# Fitting a minibinder to a DUF1798 family protein

The surface this minibinder covers is made of neighbouring helices and the loops beside them, with aromatic and other nonpolar side chains set among charged and polar ones. It belongs to the target, a DUF1798 family protein from Heyndrickxia.

Target sequence: MELRHLIDLNRQLIEYTEQLSNIYHEVKETGEEKDFFSEVKPFCDRLKEVIDEWLPLAKVWVAENRPKHLFVLQLEHTAENLQMVSVRAFYPSSSRKMVLDHFQSVKYILARLQEELERA

The binder has 63 residues and meets this surface with two helices.

Starting sequence: NKKLTPEQEAEFQRLLRRFIGELEEENGGKPIDLANMPPEKAASFAKLIKAFGYFVRDRLLAQ

Backbone model:
Amino acid sequence: MELRHLIDLNRQLIEYTEQLSNIYHEVKETGEEKDFFSEVKPFCDRLKEVIDEWLPLAKVWVAENRPKHLFVLQLEHTAENLQMVSVRAFYPSSSRKMVLDHFQSVKYILARLQEELERA
Amino acid sequence: NKKLTPEQEAEFQRLLRRFIGELEEENGGKPIDLANMPPEKAASFAKLIKAFGYFVRDRLLAQ
């Protein structure tokens, strides 16, 4: 039950990260800002709810199972990086390097955890 | 109306400093100077910083 729930939450975060990447590219290309209260805040609030449920479960699993090259600190950084990039995705006012680096880092950790969870 | 505790204020400042530091790195390592950039770019930065501050404060107060 709990393992299956964590797998589902991790898949949701992978999907949210892909959605954020698409939003970022759309906003960057069109220059059209999204409405804060009707679009930005609801999306970021939903994402935060998933992160808040995911992080403690993921930390416990990684601490107990000790998968190779996947550490609790990386999970904590992933949660914070997702929070930071989620806001930036709607407001691409500077170079895209930092935003894309955050997307790559988050995607890597989420994919690594998904692989380990599905092997277990 | 609600105020952050000293611990929450420290965390708010840490997250804000990290966020601003990332923007400065993208700005060639220089401080973000709204007065010396094109107005539309300055407005976009101001909106971004305000939105980030809102989300961090809102989440800290919900704890």

Every structure and binding effect described here is computed, and none has been measured. Each variant is built on the best design so far, the incumbent, and is compared with it. Replacements are carried forward only when the variant ranks higher.

1. Is L23Q predicted to reduce binding to the target? No, binding holds. Leu23, on the binder's first helix, only grazes the target's Arg88 and Ser94. Glutamine hydrogen-bonds to that arginine and to the target's backbone at Ser93 and Ser95. Meanwhile, binder Glu26 gains hydrogen bonds but loses its salt bridge to target Arg88, so the gains and losses may cancel. The starting design remains the incumbent.

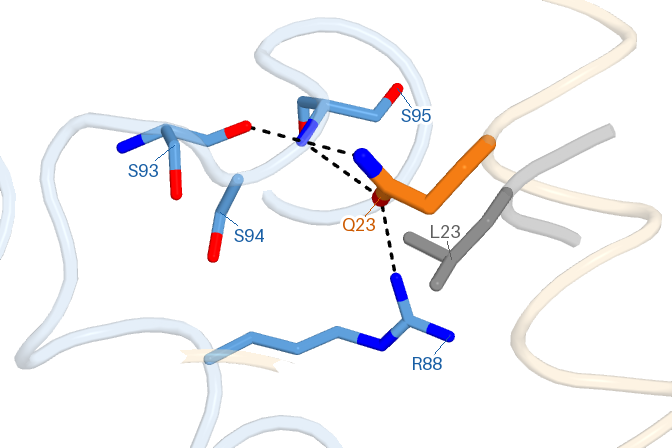
L23Q beside target Arg88, Ser93, Ser94 and Ser95, with the old side chain gray, the new one orange and the target's residues blue. Only one of the repeated predictions is pictured each time, with dashes for its possible hydrogen bonds; the text follows the consensus of the predictions, so the two can differ.

2. Is E25F with R59F bad news for predicted binding? No, neither good nor bad. On the first helix, Phe25 rests against target Met98 as the glutamate does. On the second, Phe59 still touches target Lys48 but gives up arginine's salt bridge to target Asp45 and its hydrogen bond to the target's Cys44 backbone. Removing a positive charge from beside the lysine may compensate. Neither replacement is kept.

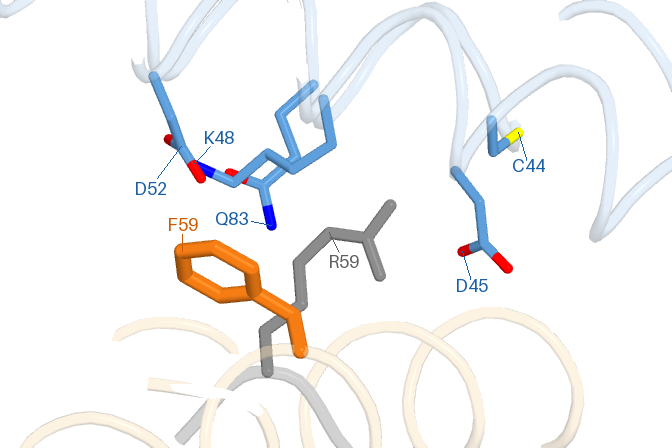
R59F with target Cys44, Asp45, Lys48, Asp52 and Gln83.

3. Would E26Y with A51Y count as an affinity-maturing change? No, it erodes predicted affinity. In the incumbent, Glu26 on the first helix pairs with target Arg88 and hydrogen-bonds to target Ser94, while Ala51 on the second sits against target Phe36 and Tyr91. With both tyrosines, the binder cannot be placed reliably. Either ring might crowd its site, but the pair cannot tell us which, and it is dropped.

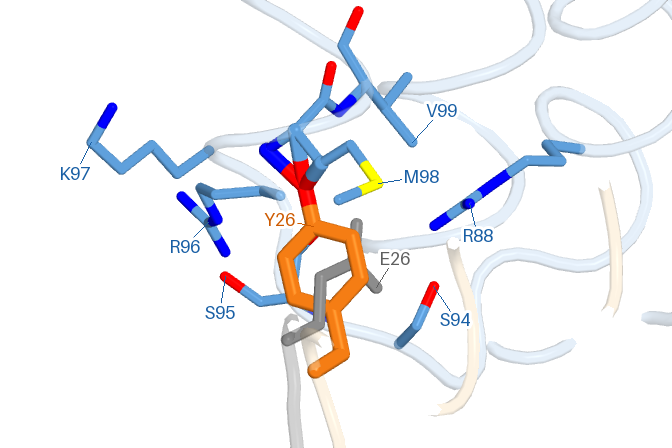
E26Y among target Arg88, Ser94, Ser95 and Met98.

4. What is the expected affinity change for V56H with R59V? None to speak of. Both sit on the second helix. Val56 has no consistent partner, whereas histidine reaches target Gln83. Val59 stays against target Lys48, shedding both arginine's repulsion with it and the polar links to target Cys44 and Asp45. The trade seems even, and the incumbent stands.

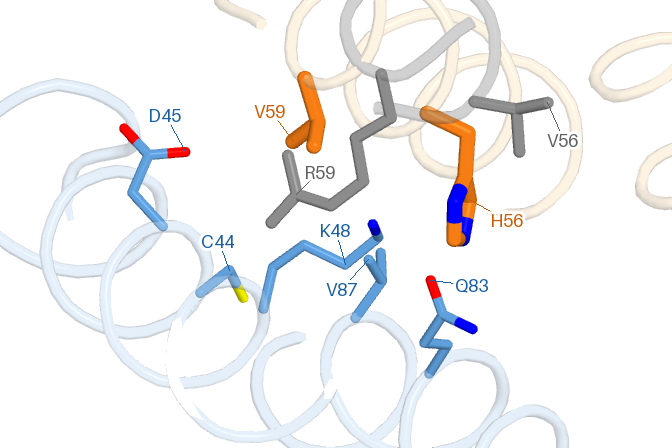
V56H and R59V near target Cys44, Asp45, Lys48 and Gln83.

5. How does E26Y alone alter the modelled interaction? The interaction is diminished. Glutamate's links to target Arg88 and Ser94 give way to a complex with no dependable arrangement, so this replacement does harm even without A51Y. Since variant 1 loses the same salt bridge at no net cost, the bulk of tyrosine beside the target's loop may be the greater problem. The binder keeps Glu26.

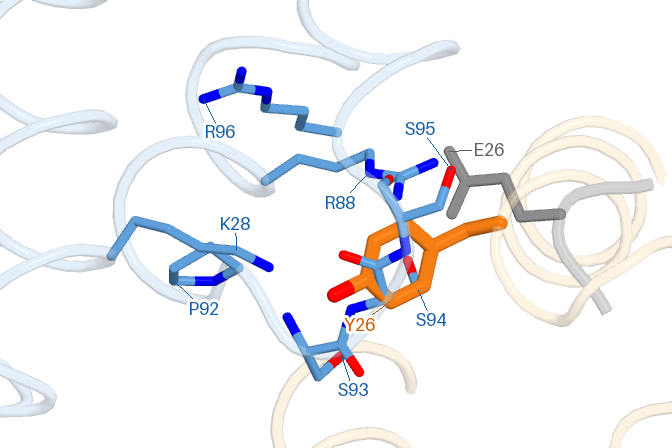
E26Y laid onto the incumbent's pose, with target Arg88 and Pro92 through Arg96.

6. Is the variant with F45L and F55D predicted to hold the target more tightly? Seemingly not; its grip loosens. On the incumbent's second helix, Phe45 touches target Ser94, and Phe55 covers target Cys44 and Val87. The variant finds no convincing position. Burying a charged aspartate against nonpolar side chains is a plausible cause, though its effect is not separated from that of F45L. Both are discarded.

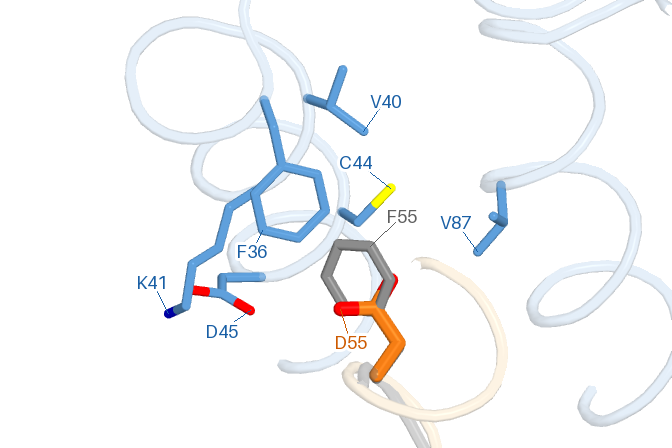
F55D laid onto the incumbent's pose, near target Phe36, Cys44, Asp45 and Val87.

7. Does R18Q reduce computed binding? Yes, it reduces it. Arg18, on the first helix, lies along target Glu80 and Met84, forming a salt bridge with the glutamate and a hydrogen bond with target Asn81. Glutamine is shorter and neutral, and with it the binder's placement becomes uncertain. The site probably needs arginine's reach, its charge or both, and Arg18 stays.

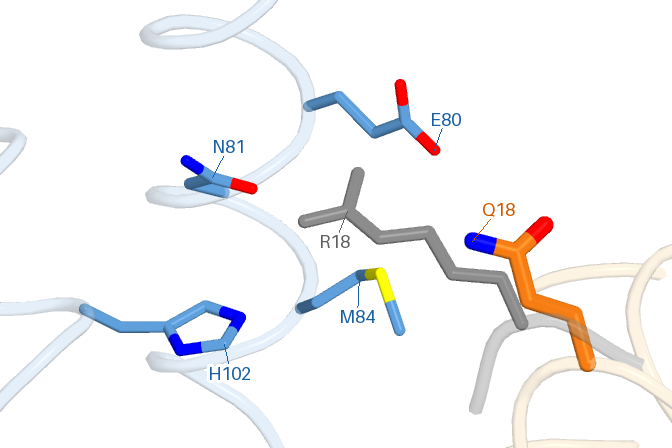
R18Q with target Glu80, Asn81, Met84 and His102.

8. Is A51E with F52L bad news for modelled binding? No, it is neutral news. On the second helix, Glu51 keeps alanine's contact with target Phe36 and makes a hydrogen bond to target Tyr91. Leu52 covers target Met84 and Val87 as phenylalanine does, suggesting that a smaller nonpolar side chain can serve there. The incumbent is unchanged.

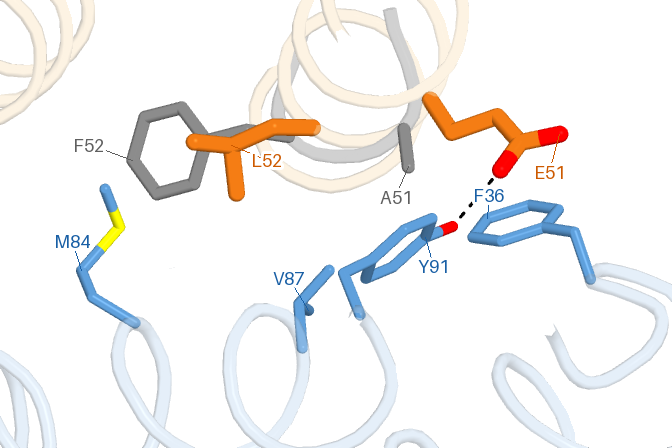
A51E and F52L against target Phe36, Met84, Val87 and Tyr91.

9. Would R18H be expected to mature affinity? No, it is predicted to erode it. The binder again has no well-defined position once Arg18's links to target Glu80, Asn81 and Met84 are taken away. Histidine is short and mostly uncharged at neutral pH, so it probably falls short for the same reasons as glutamine. It is not kept.

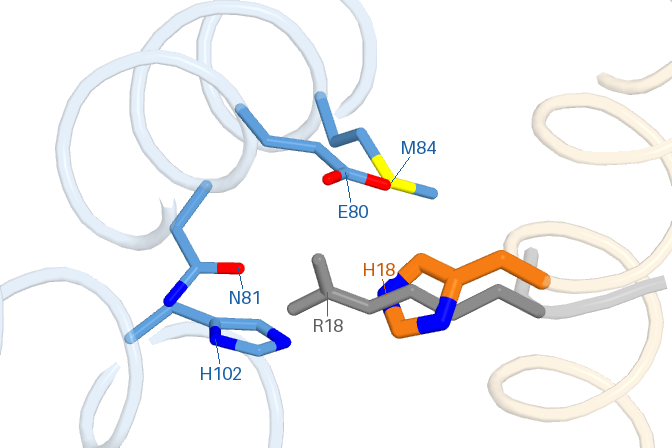
R18H with target Glu80, Asn81, Met84 and His102.

10. What affinity change is expected from L48Q with R59Q? A large increase. On the second helix, Leu48 leans on target Arg88 and Tyr91; glutamine keeps the tyrosine contact and hydrogen-bonds to target Arg88 and Ser94. Binder Gln59 trades arginine's salt bridge with target Asp45 for a hydrogen bond, and touches target Lys48 without repelling it. A neutral amide may suit that spot between opposite charges, but neither replacement is tested alone, so the credit goes to the pair. This variant becomes the incumbent.

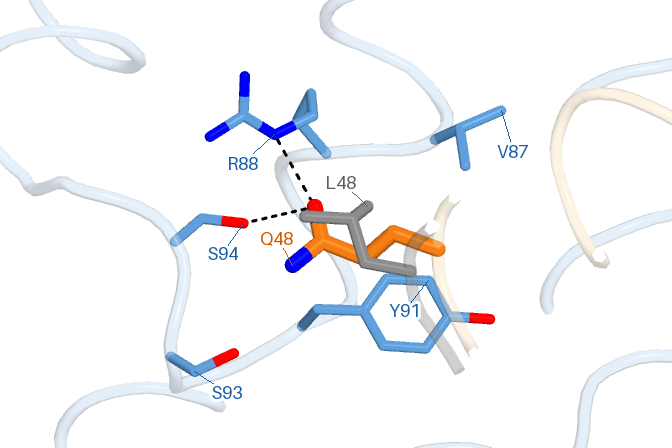
L48Q among target Val87, Arg88, Tyr91, Ser93 and Ser94.

11. How does L15F alter the predicted interaction? It weakens it. Leu15, on the first helix, touches target Glu80, and phenylalanine keeps that contact while also reaching target Met84. The contacts do not explain the decline, a reminder that touching more of the target need not help. The binder keeps Leu15.

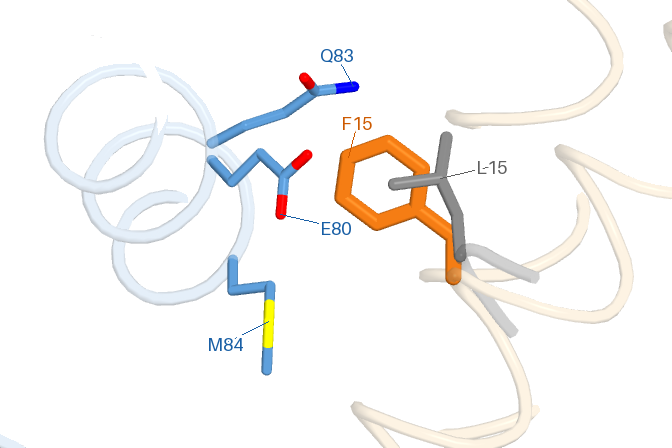
L15F beside target Glu80, Gln83 and Met84.

12. Does the S44H variant hold the target more tightly? Seemingly yes, by prediction. Ser44, on the binder's second helix, hydrogen-bonds to target Ser93. Histidine instead lies against both Ser93 and Tyr91 in that loop. Nearby, binder Glu26 shifts a hydrogen bond from target Ser95 to Ser93, and binder Gln48 loses its bond to target Ser94. A ring may cover the loop better than a small hydroxyl does. S44H joins the incumbent.

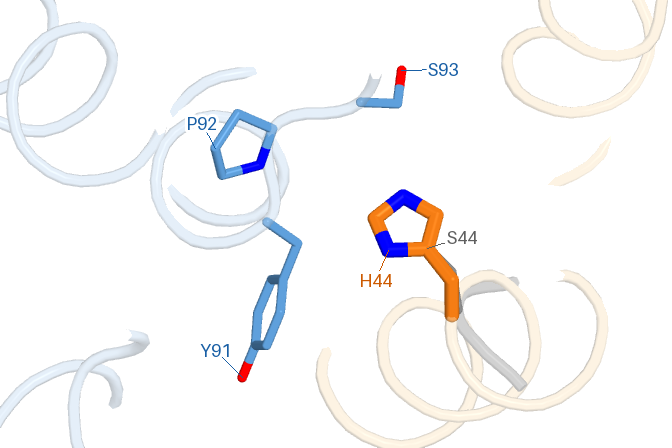
S44H next to target Tyr91, Pro92 and Ser93.

13. Does E22L with E25Q reduce predicted binding? Yes, sharply. In the incumbent's first helix, Glu22 forms a salt bridge with target Arg88 and a hydrogen bond with target His102. Leucine still touches target Met84 and His102 but can make neither bond. Binder Gln25 settles against target Met98, which Glu25 only brushes. Lost polar bonding at position 22 is the likelier cause, though the pair leaves that unproven. Both are dropped.

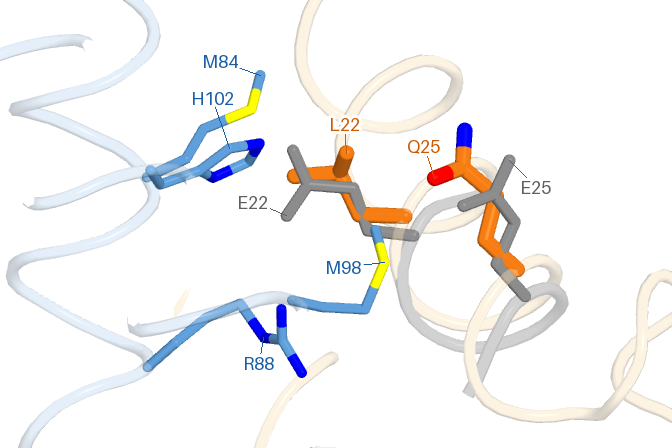
E22L and E25Q with target Met84, Arg88, Met98 and His102.

14. Would F55I be considered affinity-maturing? Yes, it matures computed affinity. Phe55, on the second helix, contacts target Lys41, Cys44 and Val87. Isoleucine keeps the first two and meets target Phe36 in place of the valine, while binder Gln48 regains its hydrogen bond to target Ser94. The compact, branched side chain may fit this patch better while keeping it nonpolar. F55I is carried forward.

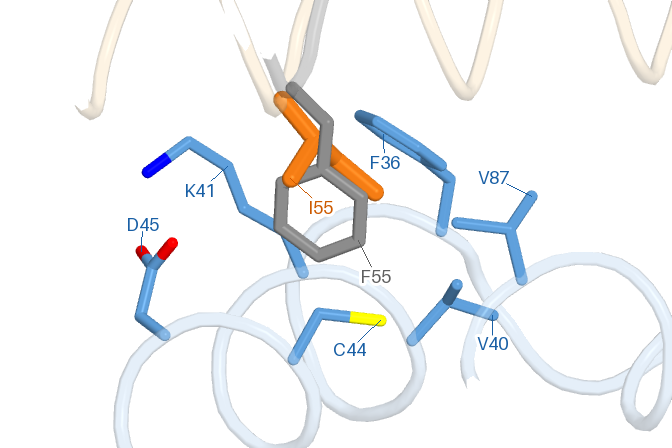
F55I among target Phe36, Lys41, Cys44 and Val87.

15. What is the expected affinity change for E22N? Hardly any. Asparagine replaces glutamate's salt bridge to target Arg88 with a hydrogen bond and preserves the bond to target His102. Set beside variant 13, this suggests that binder position 22 needs polar bonding more than it needs a negative charge. The incumbent retains Glu22.

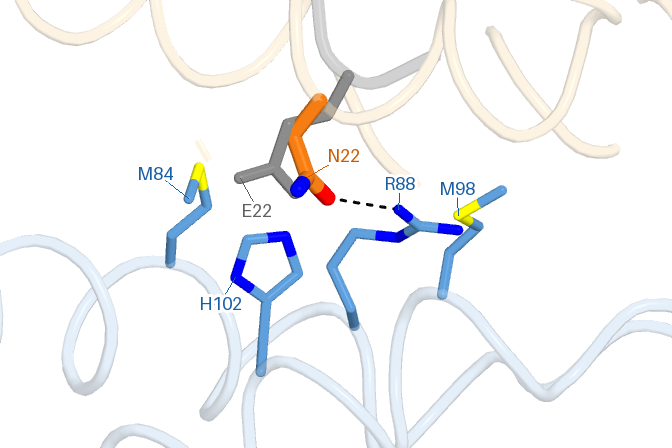
E22N with target Met84, Arg88, Met98 and His102.

16. How does E26D with Q48Y alter the modelled interaction? It is greatly diminished. In the incumbent, Glu26 and Gln48 both engage target Arg88 and Ser94. The variant sits differently, with Asp26 pairing with target Lys41 and Tyr48 lying among target Phe36, Lys41, Cys44 and Val87. A shorter acid, a bulkier ring or both may spoil the original fit, and the new contacts evidently do not make up for it. Neither is kept.

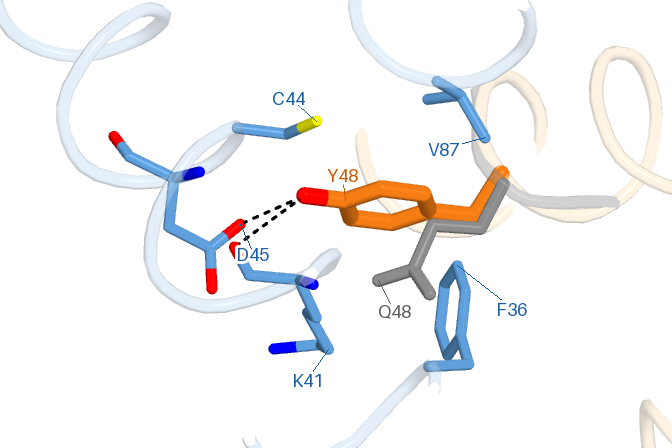
Q48Y with the old binder laid onto the new pose, near target Phe36, Lys41, Cys44, Asp45 and Val87.

17. Is the H44F variant predicted to hold on more tightly? Seemingly not; its grip stays similar. Binder His44 now touches target Ser93, while phenylalanine spreads across target Tyr91, Pro92 and Ser93. Binder Gln48, however, loses its hydrogen bonds to target Arg88 and Ser94. Either ring appears able to cover this loop, and His44 stays.

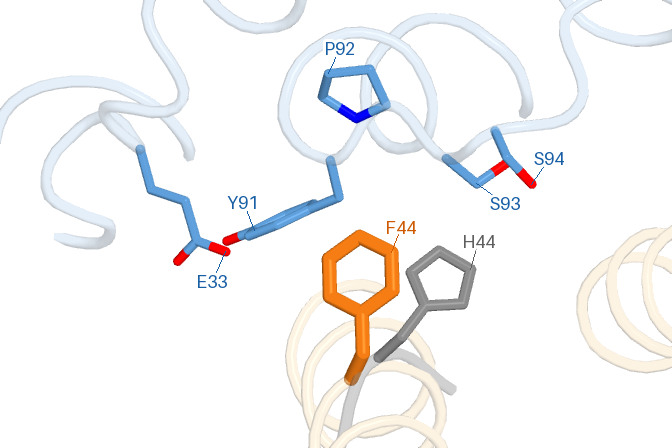
H44F beside target Glu33 and Tyr91 through Ser94.

18. Does Q48I reduce computed binding? No, binding holds. Isoleucine keeps glutamine's contact with target Tyr91 but cannot hydrogen-bond to target Arg88 or Ser94. Those bonds therefore look dispensable here, or are offset by shifts such as binder Glu26 bonding to target Ser93. That cautions against crediting them with the gain in variant 10. The incumbent keeps Gln48.

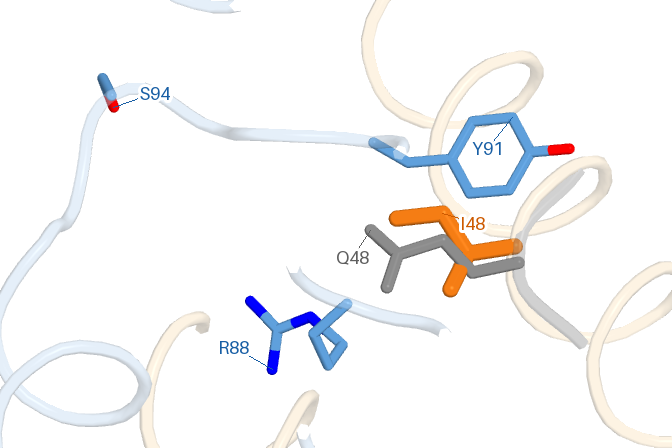
Q48I with target Arg88, Tyr91 and Ser94.

The best design overall is variant 14, which carries S44H, L48Q, F55I and R59Q. It is predicted to bind far better than the start, and its interface is modelled with confidence.

Final sequence: NKKLTPEQEAEFQRLLRRFIGELEEENGGKPIDLANMPPEKAAHFAKQIKAFGYIVRDQLLAQ

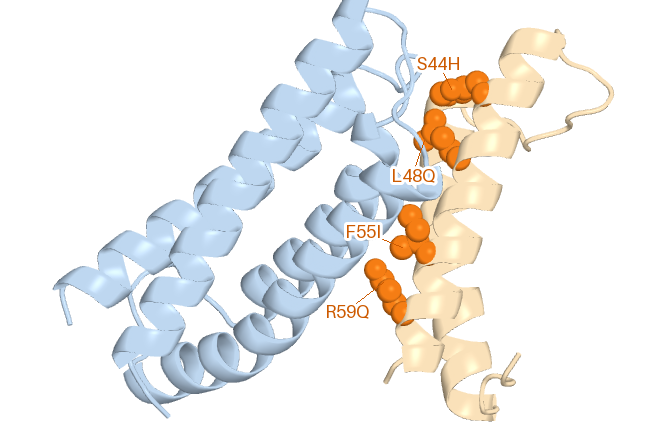
The final complex, with the target pale blue, the binder pale orange and the side chains that differ from the start as orange spheres.

On the binder's first helix, the predictions favor a long, positive Arg18 facing target Glu80 and Asn81, a hydrogen-bonding glutamate or asparagine at position 22 between target Arg88 and His102, and Glu26 beside the target's Arg88 and serine-rich loop. Binder Phe19 and, from the second helix, Phe52 supply nonpolar cover for target Met84 and Val87.

Elsewhere on the second helix, they favor a histidine or phenylalanine ring at position 44 against the loop, and isoleucine at 55 against target Phe36, Lys41 and Cys44. Glutamines at binder positions 48 and 59 bring the largest predicted gain as a pair, although isoleucine later serves about as well at 48.

The predictions argue against shorter, neutral side chains at binder position 18, tyrosine at 26 and phenylalanine at 15. Leucine at 22, aspartate at 55, and aspartate at 26 with tyrosine at 48 also look best avoided, though the evidence against them comes only from paired replacements.